The target was small ribosomal subunit protein bS6 from a Planctomycetota bacterium.

Target sequence: MADLMPELRGDIEPKPRLYEGMFIVDINRVGTDDRSVKRAVHSLLEKHGAKVLVSTRWAEREFCYPIKKQTRGIYHLVYFECKPEKIAEIKRDCYLSGDILRVMMLRVKRVPDKVALPDGGSLELDKERTTI

Starting antibody Fv, numbered sequentially along each chain: VH: DVQLQESGPSLVKPSQTLSLTCSVTGDSNPNGGRSWIRKFPGNRLEYMGYVLDEDDTFYNPSLKSRISITRDTSKNQYYLDLNSVTTEDTATYYCANGFLDYWGQGTLVTVSA VL: DIVLTQSPATLSVTPGNSVSLSCRASQSVGYNLHWYQQKSHESPRLLIKYADIRESGIPSRFRGRGRGTRFRLSINSVETEDFGMYFCQQFYSDPNTFGGGTKLEIK

Computed backbone of the complex, before any changes:
């Protein structure tokens, strides 16, 4: 049980943690332009207090197996800070949303300088411009 | 293409339970959420709640003690039960998908003695 | 509950002219705001999602803008099929809430 004094627990304010999220976006509902894709993803994240640090298209791919009867989609990669208790709510909102086919979120220690692309190349990561 | 259709009685007496069914066809996301919304005379819309699966529901606090939203995945149907209705529950009732981008046609339910 | 206040309540316009409808939220909803059109005897139709993204099949004369607490829906060169009710809806906080609507009618 946490004590009554915030500083005795080291920090009463739960610290946001860094996450990597891969959002598979339904192109038939959202389209493929970056603004629409980012709006669909960022609105769900920011609703729960997440701070988007990187937001970029990772790939547009055909699925090996249909997801919600879709055979292709956009894989949108996001690095964001979020309180851990909000991750379940973000996932629930993605599941409730018709615009996001699937989401995978993992806690990570840092935003990498680059990530591998499915075609064997790499993608340099820049901090996503966000509106406060 | 996703289609939602409400069905149920158009007239309900006060103190009874209003029960409506939403039938869904063409759904590419059968595990997605389904919502109920009602429109009162005078064009005021009220979000009533959703069901995502049997244990994952949200009910508007204004209706919490009276409302139940359930589903039958084998029939692709979703149900609204609103208990102890009064004339103030007279409205057009809509089912919609969870993000409210697809709506049924709506069904008018009148509550009167 | 987040209150959405739409103004004006009624807007009379001659086809061909342009209009702008207002929606104000009692607290910030970010971009979590949709715009709907509802014509007589029809269900609501999603026009604009996430404040400024036009839904597929919606004519380009419909444009949304705004973030936070202030939102507008513009209709350039109103056509006769555009008359009806327009609602804003926030999905930032449960319960979802709707504005009171703006009736767009022929002048």
């Amino acid at each position: 049980m946490a004590d009554l004094m915030p500083e005795l627990r080291g920090d009463i304010e739960p610290k946001p943690r860094l996450y990597e999220g891969m959002f598979i976006v339904d192109i038939n509902r959202v389209g493929t332009d970056d603004r629409s894709v980012k709006r669909a993803v960022h609105s769900l994240l920011e609703k729960h207090g997440a701070k988007v640090l990187v937001s970029t298209r990772w790939a547009e791919r055909e699925f090996c197996y249909p997801i919600k009867k879709q055979t292709r989609g956009i894989y949108h990669l996001v690095y964001f800070e979020c309180k851990p208790e909000k991750i379940a709510e973000i996932k629930r909102d993605c599941y409730l949303s018709g615009d996001i086919l699937r989401v995978m979120m993992l806690r990570v220690k840092r935003v990498p300088d680059k990530v591998a692309l499915p075609d064997g190349g790499s993608l340099e990561l820049d901090k996503e411009r966000t509106t406060i | 293409d996703v289609q939602l259709q409400e069905s149920g009685p158009s007239l309900v007496k006060p103190s009874q339970t209003l029960s409506l069914t939403c039938s869904v066809t063409g759904d590419s996301n059968p595990n997605g959420g389904r919502s109920w919304i009602r429109k009162f005379p005078g064009n005021r819309l009220e979000y009533m709640g959703y069901v995502l699966d049997e244990d994952d529901t949200f009910y508007n606090p204004s209706l919490k003690s009276r409302i139940s939203i359930t589903r039958d995945t084998s029939k692709n149907q979703y149900y609204l039960d609103l208990n102890s209705v009064t004339t103030e529950d007279t409205a057009t009732y809509y089912c919609a998908n969870g993000f409210l981008d697809y709506w049924g046609q709506g069904t008018l339910v009148t509550v009167s003695a | 509950d987040i209150v959405l206040t739409q103004s004006p309540a009624t807007l009379s316009v001659t086809p061909g002219n342009s209009v702008s409808l207002s929606c104000r939220a009692s607290q910030s909803v970010g971009y979590n705001l949709h715009w709907y059109q509802q014509k007589s005897h029809e269900s609501p139709r999603l026009l604009i999602k996430y404040a400024d993204i036009r839904e597929s099949g919606i004519p380009s004369r419909f444009r949304g803008r705004g973030r936070g607490t202030r939102f507008r829906l513009s209709i350039n060169s109103v056509e006769t099929e555009d008359f009806g009710m327009y609602f804003c809806q926030q999905f930032y906080s449960d319960p979802n809430t709707f504005g009171g609507g703006t009736k767009l009618e022929i002048k």

All structures and binding outcomes here are predictions drawn from modelled interfaces, not measurements.

## Variant 1: light Asn32Leu

Light Asn32, in CDR-L1, hydrogen-bonded to the backbone of target Ser43 and lay against target Ser43 and Lys47. With leucine there, predicted affinity decreased sharply. The model found no reliable pose. Losing the hydrogen bond may have mattered in this background, but there were no contacts to confirm it.

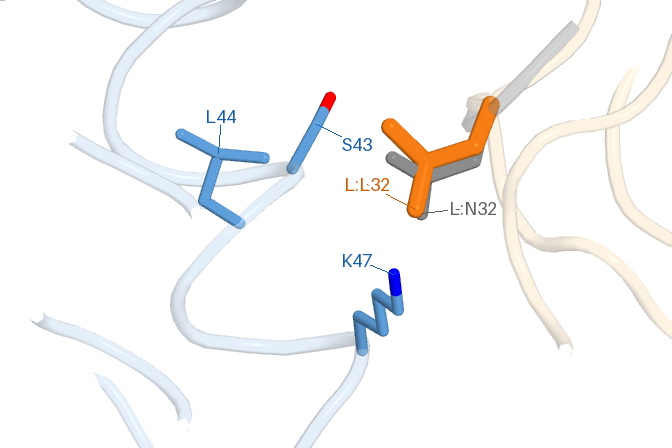
Light Asn32Leu, with the old side chain in gray, the new one in orange, and target Ser43, Leu44 and Lys47 in blue. Each close-up shows one of several predicted models, with close polar atoms joined by dashes; the text goes by what most predictions agree on, which may be fewer bonds.

## Variant 2: light Asn32Ile

Isoleucine replaced the same asparagine beside target Ser43 and Lys47. The modelled interaction got weaker. Isoleucine touched both residues but could not make the hydrogen bond. Although contacts formed elsewhere, heavy Asp56 lost its salt bridge to target Arg92, and light Tyr50 its hydrogen bond to target Asp99. These polar losses probably outweighed the gains.

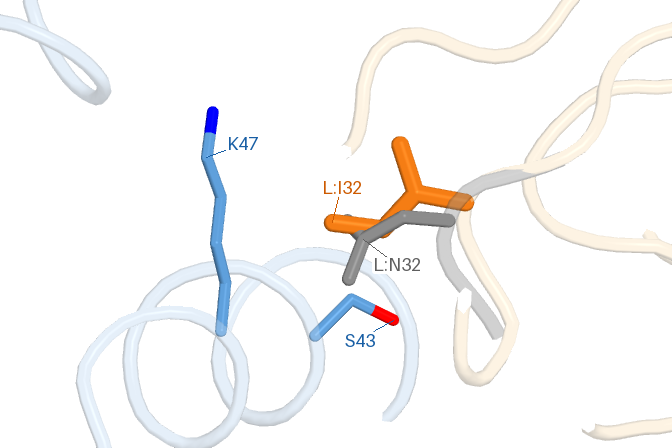
Light Asn32Ile beside target Ser43 and Lys47.

## Variant 3: heavy Gly32Ala

Heavy Gly32, in CDR-H1, only grazed target Tyr95. Mutation to alanine left predicted affinity about the same, and the baseline stayed. The added methyl apparently found little more to touch.

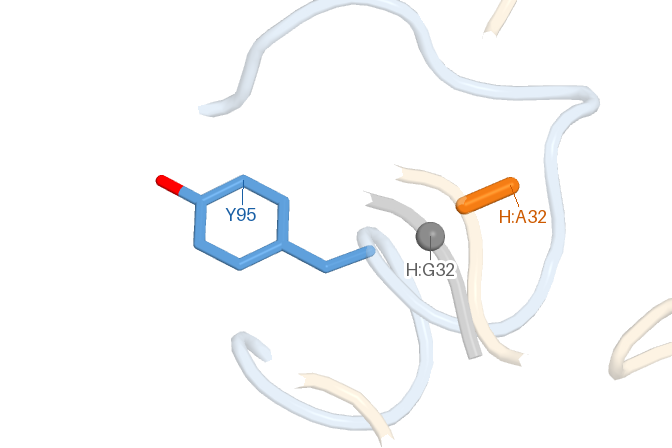
Heavy Gly32Ala near target Tyr95.

## Variant 4: heavy Gly98Asp

Aspartate replaced a CDR-H3 glycine that just reached target Leu96. The variant was far less likely to bind, by the model, and had no dependable pose. A charged side chain may have fitted poorly beside the leucine, or the loop may have needed glycine's flexibility.

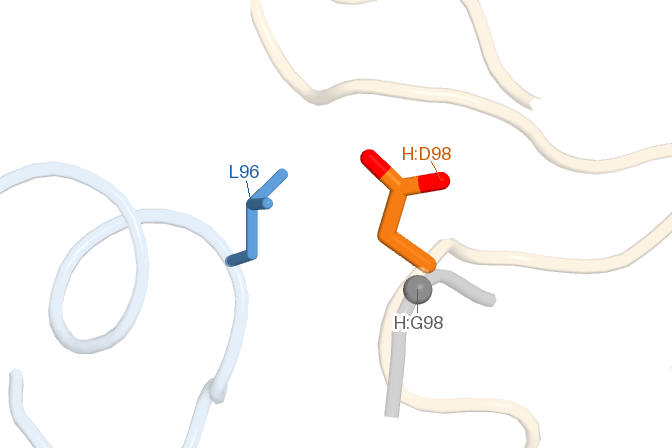
Heavy Gly98Asp near target Leu96.

## Variant 5: heavy Tyr50Phe, light Tyr50Arg and light Asp52Asn

Heavy Tyr50, in CDR-H2, hydrogen-bonded to target Arg92 and rested on target Leu96. In CDR-L2, light Tyr50 lay across target Arg39, Ala40 and Ser43 and hydrogen-bonded to target Asp99, while light Asp52 formed salt bridges with target Arg35 and Arg39.

Together, the mutations were predicted to destabilize the complex severely. No clear pose emerged. Removing an acid and adding an arginine opposite two target arginines plausibly caused repulsion, though no mutation could be blamed alone.

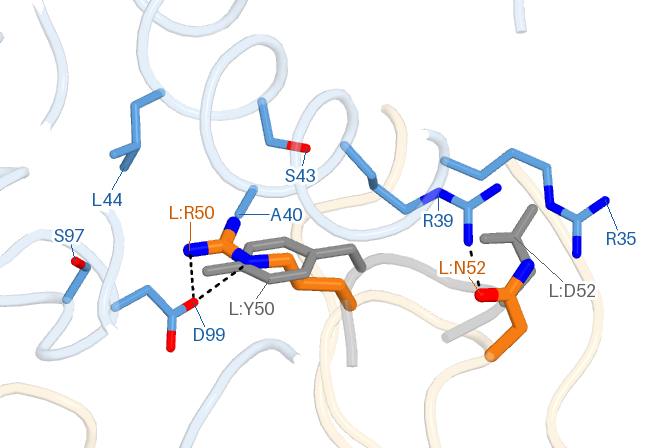
Light Tyr50Arg and Asp52Asn with target residues including Arg35, Arg39 and Asp99.

## Variant 6: heavy Asp27Leu, light Tyr31Arg and light Tyr92Arg

Heavy Asp27 (CDR-H1) brushed target Lys69, light Tyr31 (CDR-L1) leaned on target Arg39, and light Tyr92 (CDR-L3) met target Lys47. The modelled interaction became much weaker, and the binder could not be placed with confidence. Both arginines replaced neighbours of positive target residues, so repulsion was again a reasonable guess.

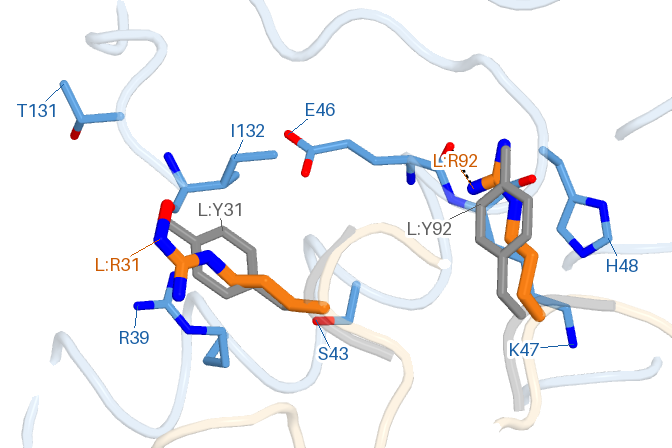
Light Tyr31Arg and Tyr92Arg with target residues including Arg39, Glu46 and Lys47.

## Variant 7: light Asp94Pro

Light Asp94, in CDR-L3, had no consistent target contact. Proline was predicted to leave binding essentially unchanged and was not kept. It made no stable contact either, which probably explained the tolerance, although heavy Ser28 left target Lys69 and heavy Tyr50 lost its hydrogen bond to target Arg92.

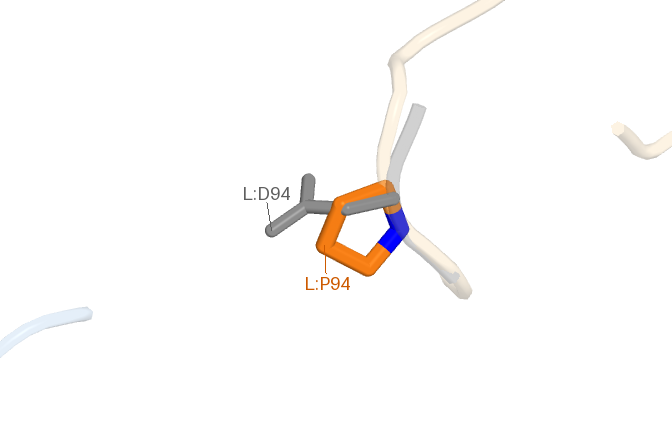
Light Asp94Pro, with no target residue close enough to draw.

## Variant 8: light Tyr50Phe

This mutation removed only the hydroxyl from the tyrosine that covered target Arg39, Ala40 and Ser43 and hydrogen-bonded to target Asp99. Predicted affinity fell steeply, with no trustworthy pose. Because the ring remained, the result pointed to the hydroxyl, and probably its hydrogen bond, as important.

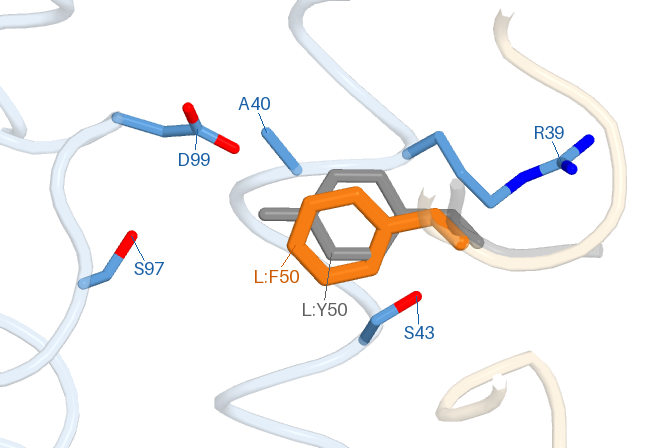
Light Tyr50Phe among target Arg39, Ala40, Ser43, Ser97 and Asp99.

## Variant 9: light Asn96Phe

Light Asn96, in CDR-L3, had no lasting contact with the target. Phenylalanine was predicted to strengthen binding, and this variant became the baseline. The ring made no steady contact itself, but heavy Asp101 and Tyr102 settled against target Arg29. The effect may have been indirect, as the contacts did not reveal a cause.

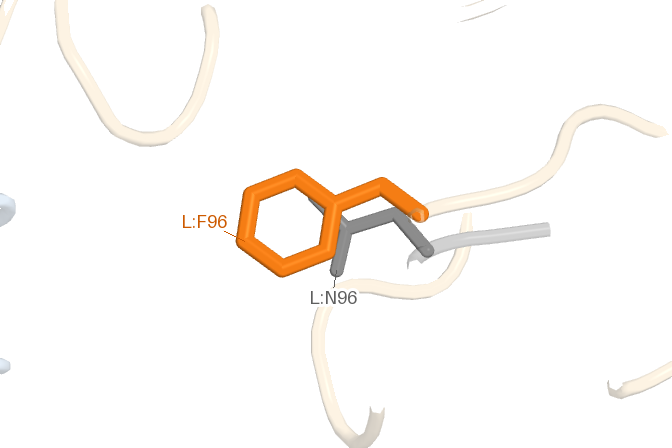
Light Asn96Phe, with no target residue near enough to show.

## Variant 10: heavy Asp101Ser

Heavy Asp101, in CDR-H3, lay against target Arg29 and formed a salt bridge with it, but also sat near the like-charged target Asp99. With serine, the modelled interaction was about as strong, so the baseline stood.

Serine hydrogen-bonded to target Arg29, and heavy Phe99 gained a backbone hydrogen bond to target Leu96. Other polar links disappeared, including the salt bridge from light Lys49 to target Asp99. Relief from repulsion may have offset the losses.

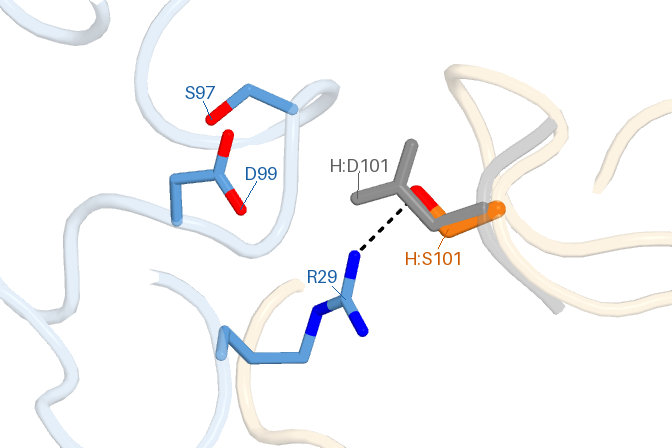
Heavy Asp101Ser with target Arg29, Ser97 and Asp99.

## Variant 11: light Asn32Asp, Tyr50Leu and Asp52Tyr

In this baseline, light Asn32 only skimmed target Ser43 and Lys47. Light Tyr50 still covered the target helix and hydrogen-bonded to target Asp99, and light Asp52 paired with target Arg35 and Arg39. The combination was predicted to weaken binding greatly, and no convincing pose was found. Losing the hydroxyl and the salt bridges offered a likely explanation, though their effects were not separated.

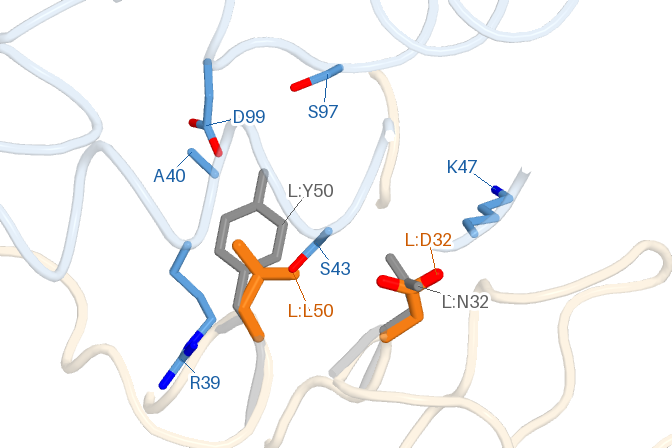
Light Tyr50Leu and Asn32Asp laid onto the baseline's pose, with target residues including Arg39, Ser43, Lys47 and Asp99.

## Variant 12: heavy Asp53Asn, light Tyr31Phe and light Asn32Leu

Heavy Asp53, in CDR-H2, had no regular target contact. Light Tyr31 rested on target Arg39, and light Asn32 lightly touched target Ser43 and Lys47. Predicted affinity increased, and all three mutations entered the baseline.

Light Phe31 stayed on target Arg39, light Leu32 fitted against target Ser43 and Lys47, and heavy Asn53 remained unengaged. Heavy Phe99 lost touch with target Asp93, as did heavy Tyr102 with target Arg29.

The same leucine had fared badly in variant 1. Here the asparagine had already lost its hydrogen bond, so replacing it may have cost less. The accompanying mutations could also have accounted for the gain.

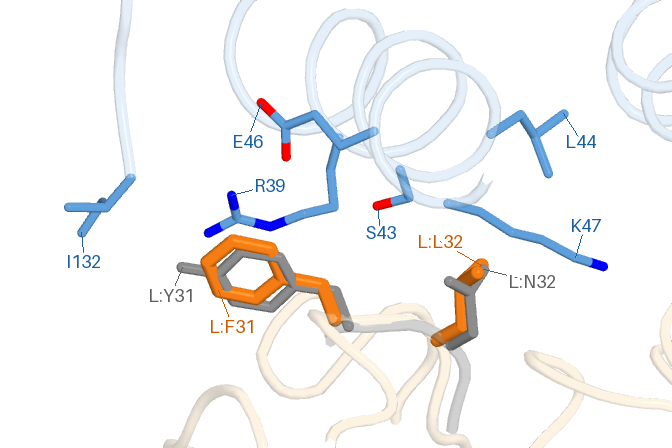
Light Tyr31Phe and Asn32Leu with target residues including Arg39, Ser43, Leu44 and Lys47.

## Variant 13: heavy Phe99Leu, light Tyr50Leu and light Tyr92Arg

Heavy Phe99, in CDR-H3, nestled against target Leu44, Leu96 and Ser97. Light Tyr50 linked the target helix to target Asp99, and light Tyr92 held target Lys47 through packing and a backbone hydrogen bond. By the model, this variant was much less likely to bind.

Heavy Leu99 did not reach target Leu44. Light Leu50 engaged only target Arg39, and light Lys49 lost its salt bridge to target Asp99. Light Arg92 still contacted target Lys47. The smaller leucines probably left the surface poorly covered, though the mutations were not tested separately.

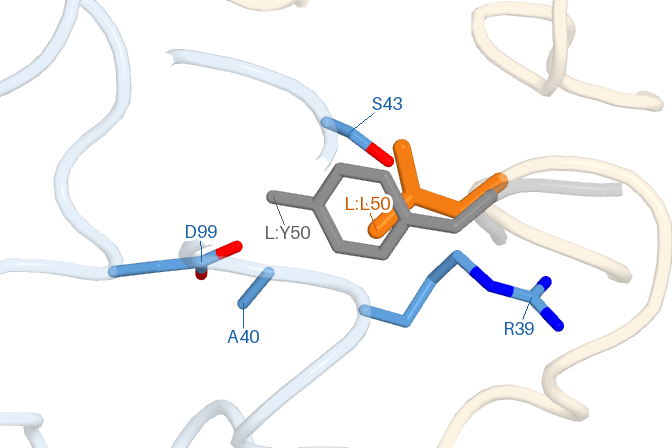
Light Tyr50Leu with target Arg39, Ala40, Ser43 and Asp99.

## Variant 14: heavy Gly98Leu, heavy Asp101Gly and light Asp52His

Heavy Gly98 grazed target Leu96, while heavy Asp101 and light Asp52 formed salt bridges with target Arg29 and Arg39, respectively. The mutations were predicted to destabilize the complex greatly, leaving no reliable pose. Since heavy Asp101 had tolerated serine, crowding at heavy position 98 or loss of the light-chain acid seemed the likelier cause.

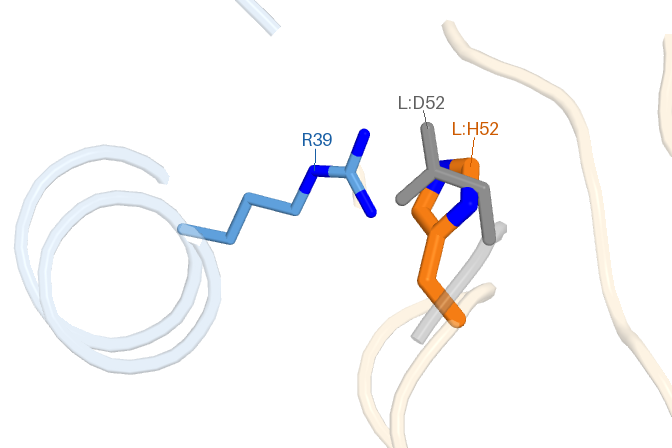
Light Asp52His beside target Arg39.

## Variant 15: heavy Gly32Ala

The mutation from variant 3 was applied to the current baseline, where heavy Gly32 still only brushed target Tyr95. The modelled interaction got stronger, and alanine was carried forward.

It made glancing contacts with target Arg29, Tyr95, Leu96 and Gly98. Heavy Asn97 and Tyr102 engaged target Arg29, and heavy Phe99 gained a backbone hydrogen bond to target Ser97, while light Phe91 lost one to target Lys47. The methyl may have helped seat CDR-H3 in a way that depended on the intervening mutations.

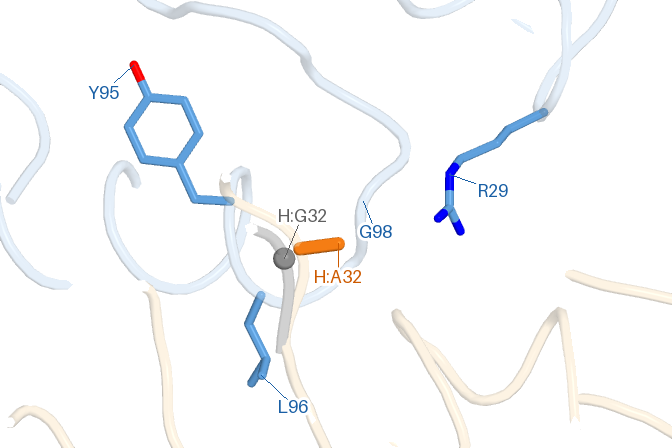
Heavy Gly32Ala with target Arg29, Tyr95, Leu96 and Gly98.

## Variant 16: light Ser93Thr

Light Ser93, in CDR-L3, made no persistent target contact. Predicted affinity held level with threonine, and the baseline was retained. Threonine found no steady partner either, presumably why it mattered little.

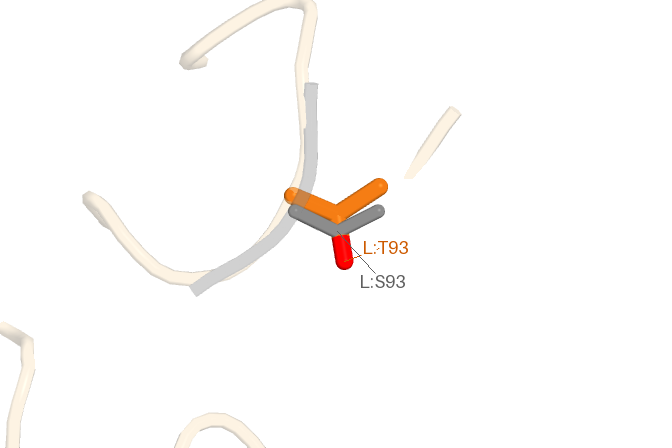
Light Ser93Thr, with no target residue within drawing range.

## The resulting design and what the predictions favored

Variant 15 was the best overall and, by the model, far more likely to bind than the starting design. It carried heavy Gly32Ala and Asp53Asn with light Tyr31Phe, Asn32Leu and Asn96Phe.

Final sequence: VH: DVQLQESGPSLVKPSQTLSLTCSVTGDSNPNAGRSWIRKFPGNRLEYMGYVLNEDDTFYNPSLKSRISITRDTSKNQYYLDLNSVTTEDTATYYCANGFLDYWGQGTLVTVSA VL: DIVLTQSPATLSVTPGNSVSLSCRASQSVGFLLHWYQQKSHESPRLLIKYADIRESGIPSRFRGRGRGTRFRLSINSVETEDFGMYFCQQFYSDPFTFGGGTKLEIK

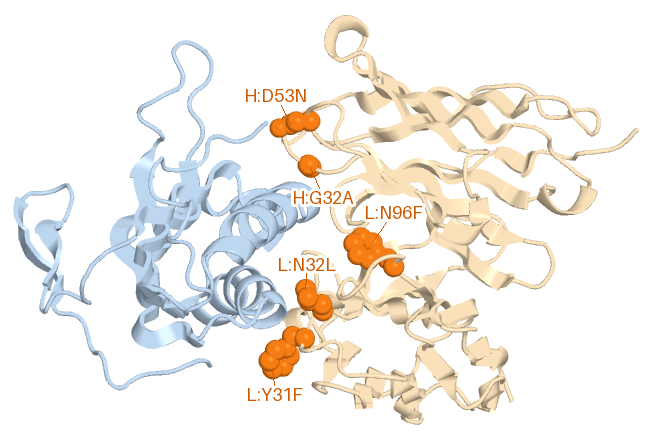
The whole final complex, with the target in pale blue, the binder in pale orange and the mutated side chains as orange spheres.

Along the basic target helix from Arg35 to Lys47, the predictions favored tyrosine with its hydroxyl at light 50. Combined mutations also suggested keeping an acid at light 52 and aromatic rings at light 31 and 92. Leucine at light 32 was favored only alongside other mutations.

Around target Leu96, the favored design placed hydrophobic side chains: heavy Tyr50, Leu52 and Phe99, joined in the final model by light Phe96. Nearby residues stayed small, with alanine at heavy 32 and glycine at heavy 98. Heavy Asp56 paired with target Arg92, light Lys49 paired with target Asp99, and either aspartate or serine at heavy 101 served target Arg29.

The predictions argued against removing the light Tyr50 hydroxyl or putting aspartate at heavy 98. With less certainty, they also disfavored bulk at that position, shrinking the interface aromatics to leucine, and placing arginines opposite the target's basic helix.